Mutating a nanobody against a chagasin-domain protein

The target is a proteinase inhibitor I42 chagasin domain-containing protein from Mesorhizobium, possibly one domain of a longer chain. Its site combines strands near the N-terminus, a largely nonpolar patch, and a loop bearing acidic side chains and glycines.

Target sequence: MANERATMNFQPAIGEQIVVELPATPGAGVVWSVPPAPAGCTITQIESKPDDTGIGGTTLQRFTVSCGKPGQIQLRFELKRPWEDIVRAVQPVTIDVK

Starting nanobody: QVQLVESGGGLVQAGGTLKLSCAASGSLDNLMIMAWYRQAPGKQRELVASILLDVIGNYADSVKGRFTISKDNAENTLYLRMNSLKPEDTAVYYCKAYTVTSSGTVDYWGQGTQVTVSS

The predicted pose of the binder on its target:
């Protein structure tokens, strides 16, 4: 059963980028994925950075999201090995574009 | 707010085994990464092992094959099983939880538990 985290909430202006940072273990093949961007939004994975535990097997995956229309967008990032069916965690994200 | 409480430290002879526990309480829904650190006298605190959910992130080279990190998600408890202990493992061992929110990162540390390994 996947571990669902508390929802991250963002309230950007139209066209403003937010950054979603999510911890992963890419050395073990466990990475976050995101569904295709909703209409009017752009989601881009950018360069990862080390997490707070220092140099090691965990990193912070980073995604920028920007949307060109006002409204509420709900995203669900899934943590898994891409070749497996098991989803290990889910990060709900709510974006209220003003 | 998250509180972390370590236990299980003590004095043990070289070659011995100890199991450390870190009980987590509070607003735990945002905890993703947990880790053990240690600090020997006069040295900087160093990473020993880390875990993300049920996936092991890393072990310090000096403990690989001897120490095992694990987490009981139902009990919200992090463990460190330490086998084949050496005098150089003598340190205060700290539990850390690290989480990322929409506002940034938040760290929580326990008070530490002393491990002393005699020759």
């Amino acid at each position: 059963m996947a571990n669902e985290r508390a929802t991250m909430n963002f309230q950007p202006a139209i066209g403003e980028q937010i950054v979603v940072e999510l911890p992963a273990t890419p050395g073990a093949g466990v990475v976050w994925s995101v569904p295709p961007a909703p209409a009017g939004c752009t989601i881009t994975q950018i360069e990862s950075k080390p997490d707070d535990t220092g140099i090691g097997g965990t990193t912070l995956q980073r995604f920028t999201v920007s949307c060109g229309k006002p409204g509420q967008i709900q995203l669900r990032f899934e943590l898994k090995r891409p070749w497996e069916d098991i989803v290990r965690a889910v990060q709900p994200v709510t974006i209220d574009v003003k | 707010q998250v509180q972390l409480v370590e236990s299980g430290g003590g004095l043990v002879q070289a070659g011995g085994t100890l199991k450390l526990s870190c009980a987590a309480s509070g607003s735990l829904d945002n905890l993703m990464i947990m880790a053990w650190y240690r600090q020997a006298p006069g040295k900087q605190r160093e990473l020993v092992a880390s875990i993300l959910l049920d996936v092991i992130g890393n072990y310090a080279d000096s403990v690989k094959g001897r120490f095992t990190i694990s987490k009981d998600n139902a009990e919200n408890t992090l463990y460190l099983r330490m086998n084949s202990l050496k005098p150089e493992d003598t340190a205060v061992y700290y539990c850390k939880a690290y989480t990322v929110t929409s506002s940034g990162t938040v760290d929580y540390w326990g008070q530490g538990t002393q491990v002393t390994v005699s020759s």

Every structure and outcome here comes from prediction, and none from measurement. Numbering runs sequentially along each chain, without an antibody scheme. Mutations are always in the binder, and each mutant is made from and compared with the best so far, called the working design.

Q: Binder N30, in CDR1, hydrogen-bonds through its backbone to target R5. Does N30->I leave binding intact?

A: Yes, predicted binding is essentially untouched, and the starting design stays. The isoleucine lies against target N3, E4 and R5, but binder M32 loses its packing, so gains and losses may cancel.

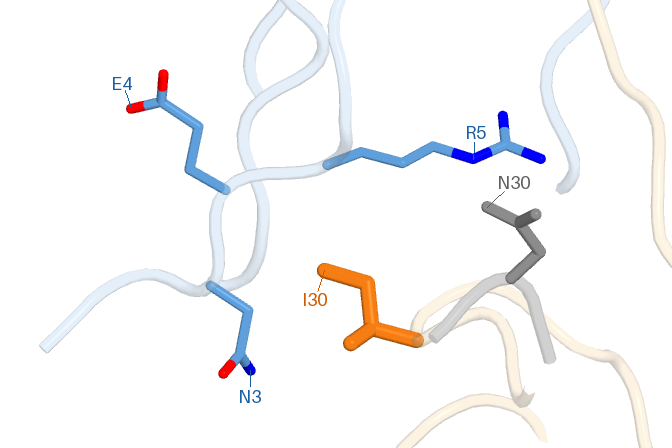
N30->I beside target N3, E4 and R5, with the old side chain gray, the new one orange and target residues blue. These views use one predicted model apiece and draw its polar contacts as dashes; the description keeps to bonds found in a majority of the models.

Q: Binder N58, in CDR2, only grazes target I55, G56 and G57. Could you tell me if N58->I improves binding?

A: Yes, predicted binding improves, and this becomes the working design. The isoleucine rests on target T25, while binder I33 and L47 gain contact with target I55 and G56. A nonpolar side chain probably suits the methyl group of that threonine.

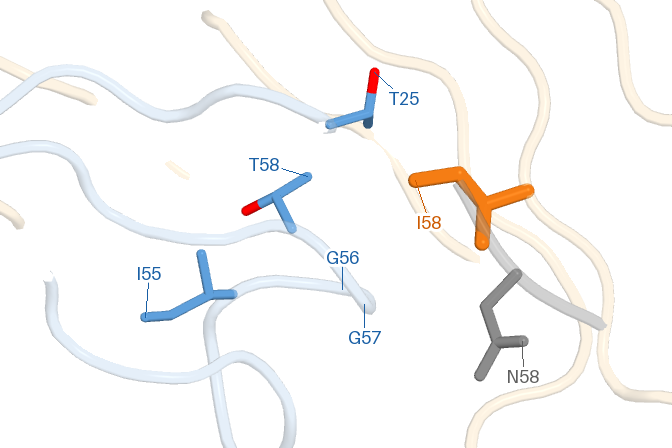
N58->I with target T25 and I55 through T58.

Q: Binder I56 sits against target T25 and V30, and K96, in CDR3, brushes target T53 to I55. Can the I56->H, K96->H mutant out-bind the working design?

A: No, it is predicted to fall short. Both histidines make only glancing contact. Lost nonpolar packing at 56 is a plausible cause, though the mutations are not separated.

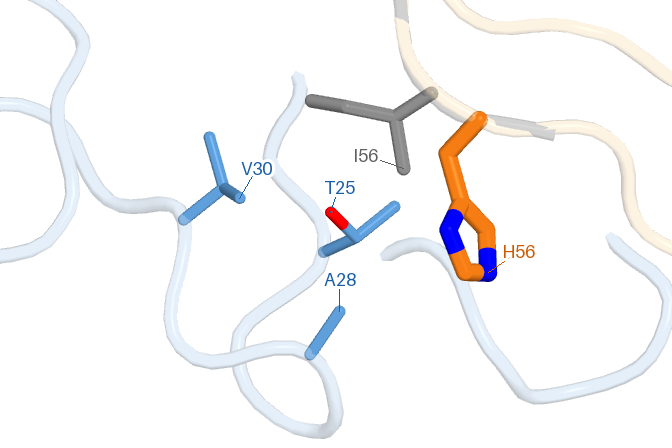
I56->H with target T25, A28 and V30.

Q: Binder M32, in CDR1, contacts target L22 and P23, and Y98, in CDR3, covers target G54 and I55. Does M32->K with Y98->L lose or gain affinity?

A: It loses a great deal of predicted affinity and yields no reliable pose. Burying a lysine's charge against nonpolar residues could be costly, but either mutation might be responsible.

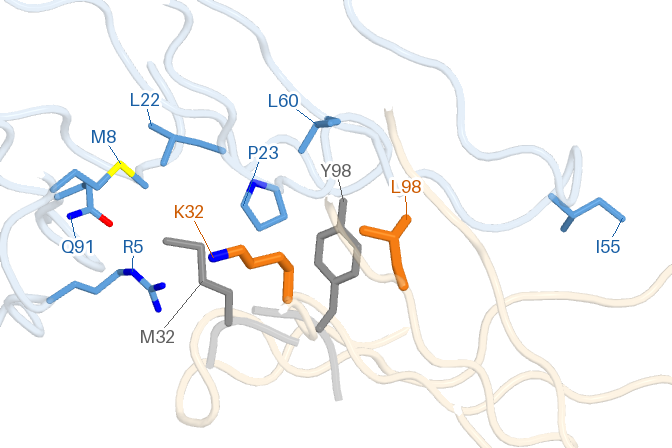
M32->K and Y98->L with target residues including L22, P23 and I55.

Q: Binder L53, in CDR2, leans on target R5 and W32. Suppose L53->M were introduced along with M32->K, beside target L22 and P23. What would happen?

A: Binding is expected to weaken sharply, again without a dependable pose. M32->K is common to both collapses and so is the main suspect, although it is never tested alone.

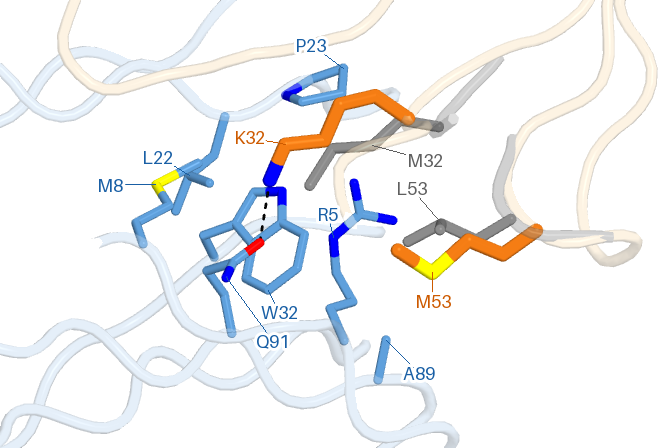
L53->M and M32->K with target residues including R5, L22, P23 and W32.

Q: Binder V55, in CDR2, touches target R88, and Y98 covers target G54 and I55. Does V55->I with Y98->L leave binding intact?

A: Yes, and it improves predicted binding, so both are kept. The pose shifts: the longer isoleucine adds target V30, the leucine settles on target P23, and binder framework residues Y37 and Q44 meet target T53 and I55. A closer nonpolar fit may explain the gain. Leucine is evidently acceptable at 98, deepening the suspicion of M32->K.

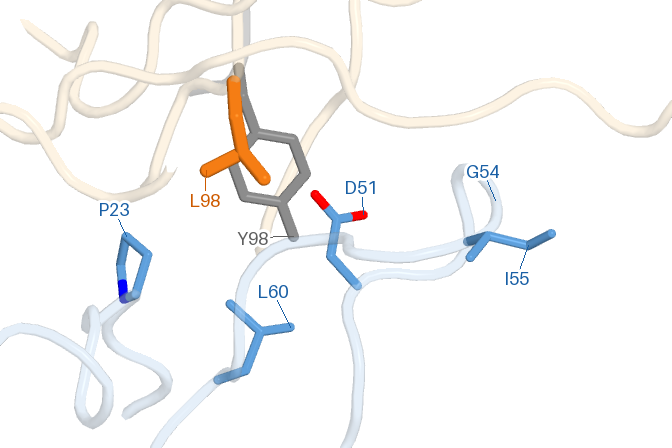
Y98->L with target P23, D51, G54, I55 and L60.

Q: Binder L31 makes a backbone hydrogen bond to target R5, L53 contacts target R5 and W32, and L98 rests on target P23. Is binding improved by L31->W, L53->F and L98->R?

A: No, predicted binding declines steeply. The tryptophan finds no lasting partner, though the phenylalanine reaches more of the target and the arginine forms salt bridges with target D51 and D52. These gains may not repay the packing lost on target P23 and the framework contacts that also go.

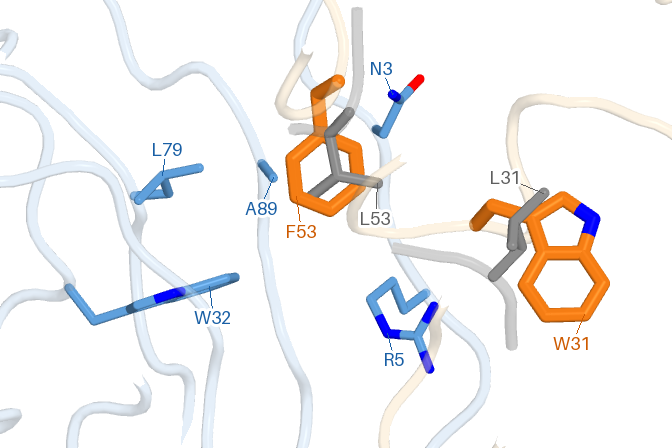
L53->F and L31->W with target N3, R5, W32, L79 and A89.

Q: Binder L52, in CDR2, nestles against target P23, A24, T25 and L79. Binder N30 skims target R5 and A6, and G57 skims target T25 and A28. Can N30->L, L52->P and G57->D out-bind the working design?

A: No, the mutant falls far short in the prediction. L30 stays peripheral, D57 has no regular partner, and P52 only brushes target T25. Losing the leucine's broad packing is a likely contributor, and proline may also distort the loop.

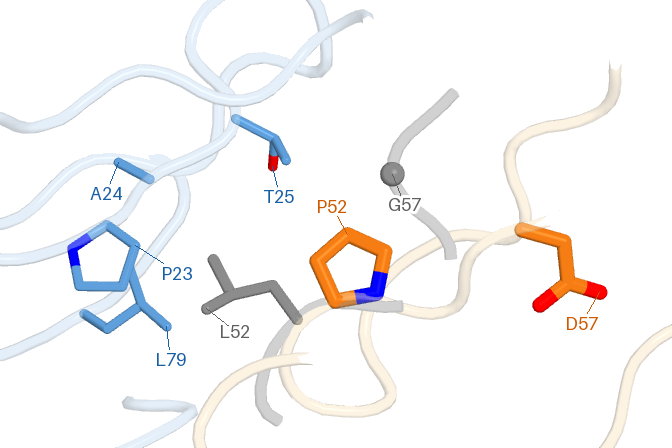
L52->P and G57->D with target P23, A24, T25 and L79.

Q: Binder I58 now only grazes target G56, and G104, in CDR3, grazes target E21. Does I58->P with G104->S lose or gain affinity?

A: It gains predicted affinity, and both mutations carry forward. The proline fits against target T25 and G27, perhaps steadying CDR2. The serine makes no consistent contact, but neighbouring binder T105 gains a hydrogen bond to target E21, so either mutation could contribute.

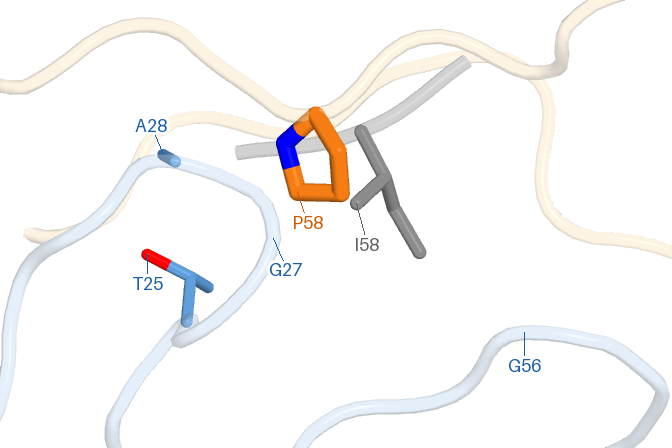
I58->P with target T25, G27, A28 and G56.

Q: Binder I56 skims target A28, K96 forms a salt bridge with target D51, and D107 lies near that same negative charge. Suppose I56->F, K96->F and D107->T were introduced. What would happen?

A: Little change is predicted, and the working design stands. F56 stays marginal, F96 lies on target T53, and T107 has no steady partner. New packing and relief from repulsion may offset the lost salt bridge.

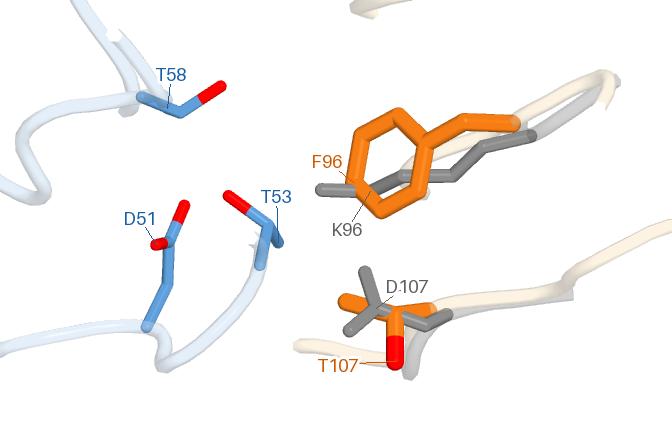
K96->F and D107->T with target D51, T53 and T58.

Q: Binder I55 contacts target V30, L79 and R88, and P58 contacts target T25 and G27. Binder S102, in CDR3, lies on target M8 and F10 and hydrogen-bonds to the backbone of target N9. Do I55->M, P58->H and S102->Y leave binding intact?

A: No, they severely impair predicted binding. The new residues keep only target R88, T25 and F10, respectively. All three fits are poorer, so the cost may be shared.

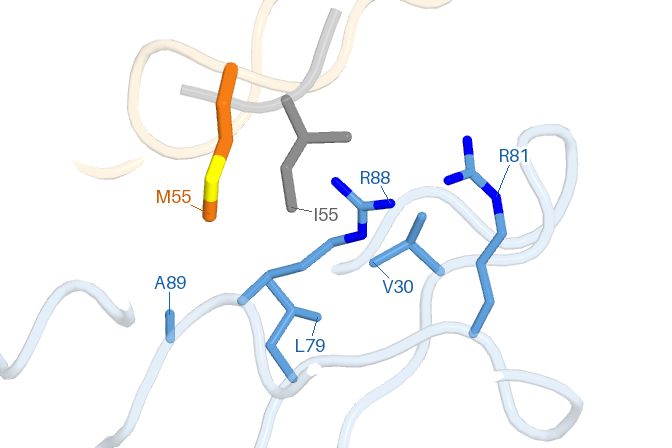
I55->M with target V30, L79, R81, R88 and A89.

Q: Binder L31 reaches target R5 through a backbone hydrogen bond. Could you tell me whether L31->Y improves binding?

A: No, predicted binding declines. The tyrosine holds no stable contact, and binder D29 takes over the bond to target R5. Since leucine bonded through its backbone, the ring may act indirectly by reshaping CDR1.

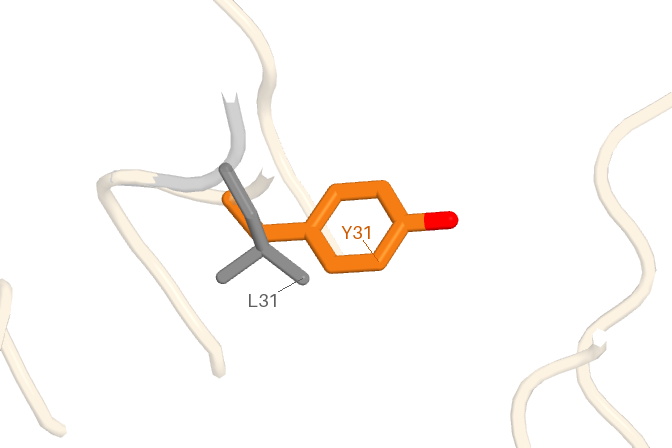
L31->Y, with no target residue close enough to draw.

Q: Binder D29 brushes target R5, and S102 engages the target strand from M8 to F10. Can D29->E with S102->G out-bind the working design?

A: No, it falls short in the model. The glutamate stays marginal, while the glycine loses the hydrogen bond and most of the packing. That makes the missing serine side chain the likelier cause.

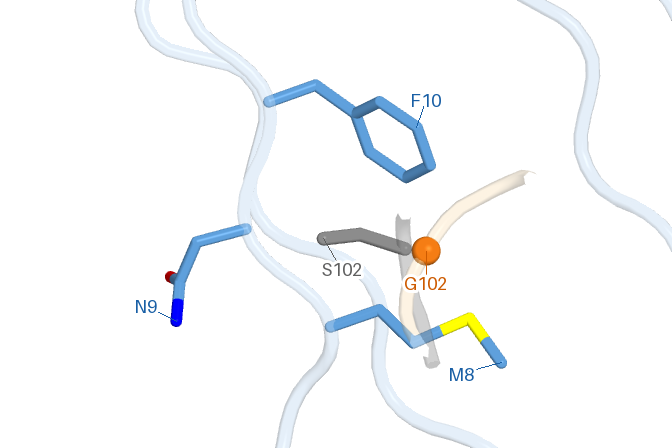
S102->G with target M8, N9 and F10.

Q: Binder T105 hydrogen-bonds to target E21 and touches target L60, while D107 sits near the like charge of target D51. Does T105->I with D107->T lose or gain affinity?

A: Neither gain nor loss is predicted, so neither mutation is kept. The isoleucine lies against target E21 and L60, apparently trading the hydrogen bond for packing. Removing the repulsion again brings no net benefit.

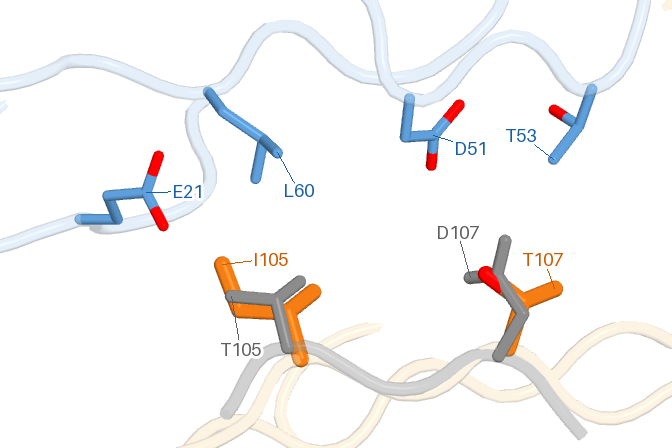
T105->I and D107->T with target E21, D51, T53 and L60.

Q: Binder L52 contacts target P23 to T25 and L79, P58 meets target T25 and G27, and S102 holds target M8 to F10. Suppose L52->F, P58->R and S102->A were introduced. What would happen?

A: Binding would be expected to weaken greatly, and no trustworthy pose emerges. Crowding at 52 and 58 or the lost hydroxyl at 102 could each be responsible.

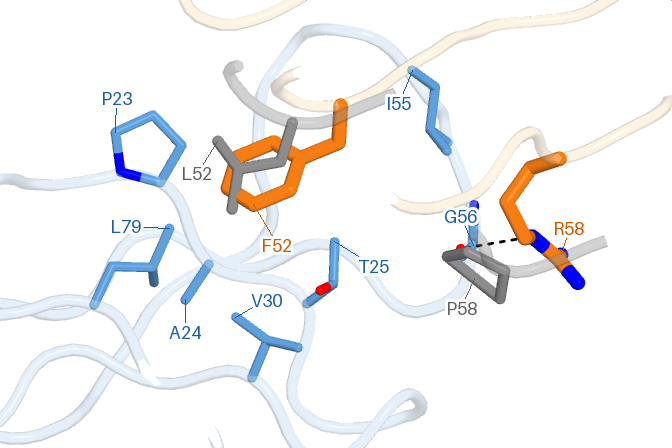
L52->F and P58->R with target residues including P23, A24, T25 and L79.

Q: Binder D29 and N30 skim target R5, and the L31 backbone bonds to it. Do D29->L, N30->A and L31->F leave binding intact?

A: No, they impair predicted binding. None of the new residues keeps a steady contact. The result fits the earlier declines with aromatic rings at 31, though the other mutations may add to it.

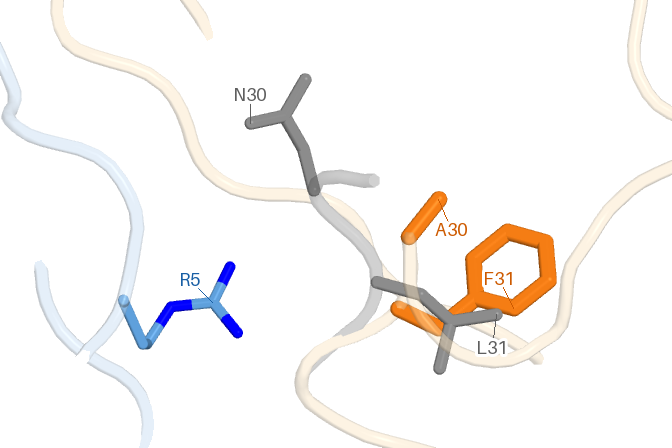
L31->F and N30->A with target R5.

Q: In CDR3, binder L98 rests on target P23, T99 has no regular partner, and T105 engages target E21 and L60. Is binding improved by L98->V, T99->I and T105->S?

A: Yes, predicted binding improves, and all three are kept. The valine stays on target P23, the isoleucine has no steady contact, and the serine only brushes the target. These contacts do not explain the gain. Smaller side chains may let the framework reseat, as binder Y37 now hydrogen-bonds to target D52 instead of T53.

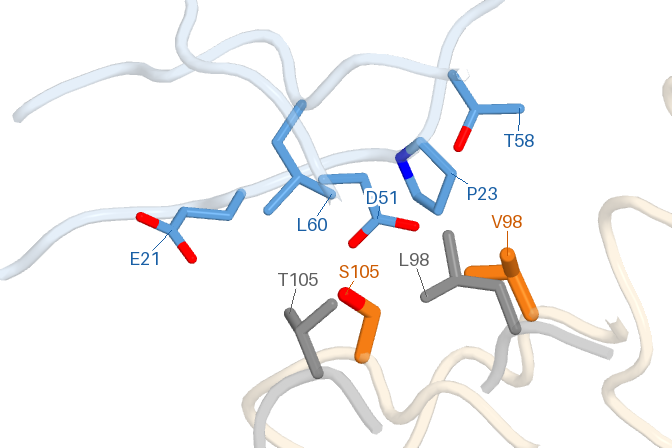
L98->V and T105->S with target E21, P23, D51, T58 and L60.

This mutant is the best overall, with a confidently modelled interface and predicted binding far better than at the start. It carries V55->I, N58->P, Y98->V, T99->I, G104->S and T105->S.

Final nanobody: QVQLVESGGGLVQAGGTLKLSCAASGSLDNLMIMAWYRQAPGKQRELVASILLDIIGPYADSVKGRFTISKDNAENTLYLRMNSLKPEDTAVYYCKAVIVTSSSSVDYWGQGTQVTVSS

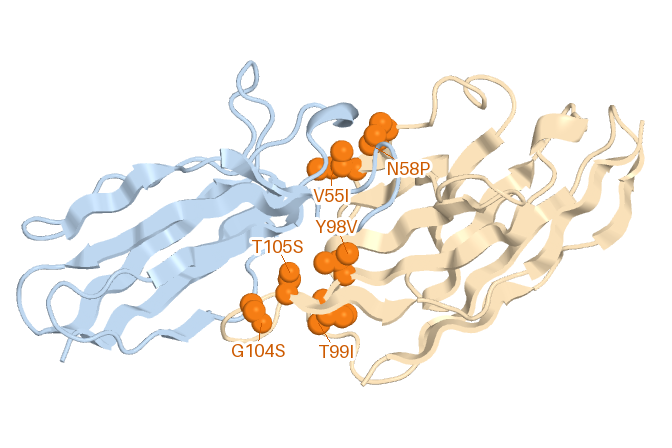
The final complex, with the target pale blue, the binder pale orange and side chains that differ from the start as orange spheres.

For this target, the predictions favor moderately sized nonpolar side chains at the centre: binder M32, I33 and V98 around target P23, L52 on target A24 and T25, I55 on target V30 and R88, and P58 by target G27. At the edges, they favor leucine at binder 31, whose backbone meets target R5, and serine at 102 along the target strand at N9. Binder framework residues Y37, Q44, R45 and L47 hold the target's D52 to T58 loop. Binder K96 pairs with target D51 and D52, although it appears replaceable when D107 changes too.

The predictions disfavor aromatic rings at binder 31. With less certainty, because the mutations came in groups, they also disfavor a positive charge at 32, 58 or 98, proline or phenylalanine at 52, and replacing S102. Extra salt bridges alone do not ensure a better predicted binder.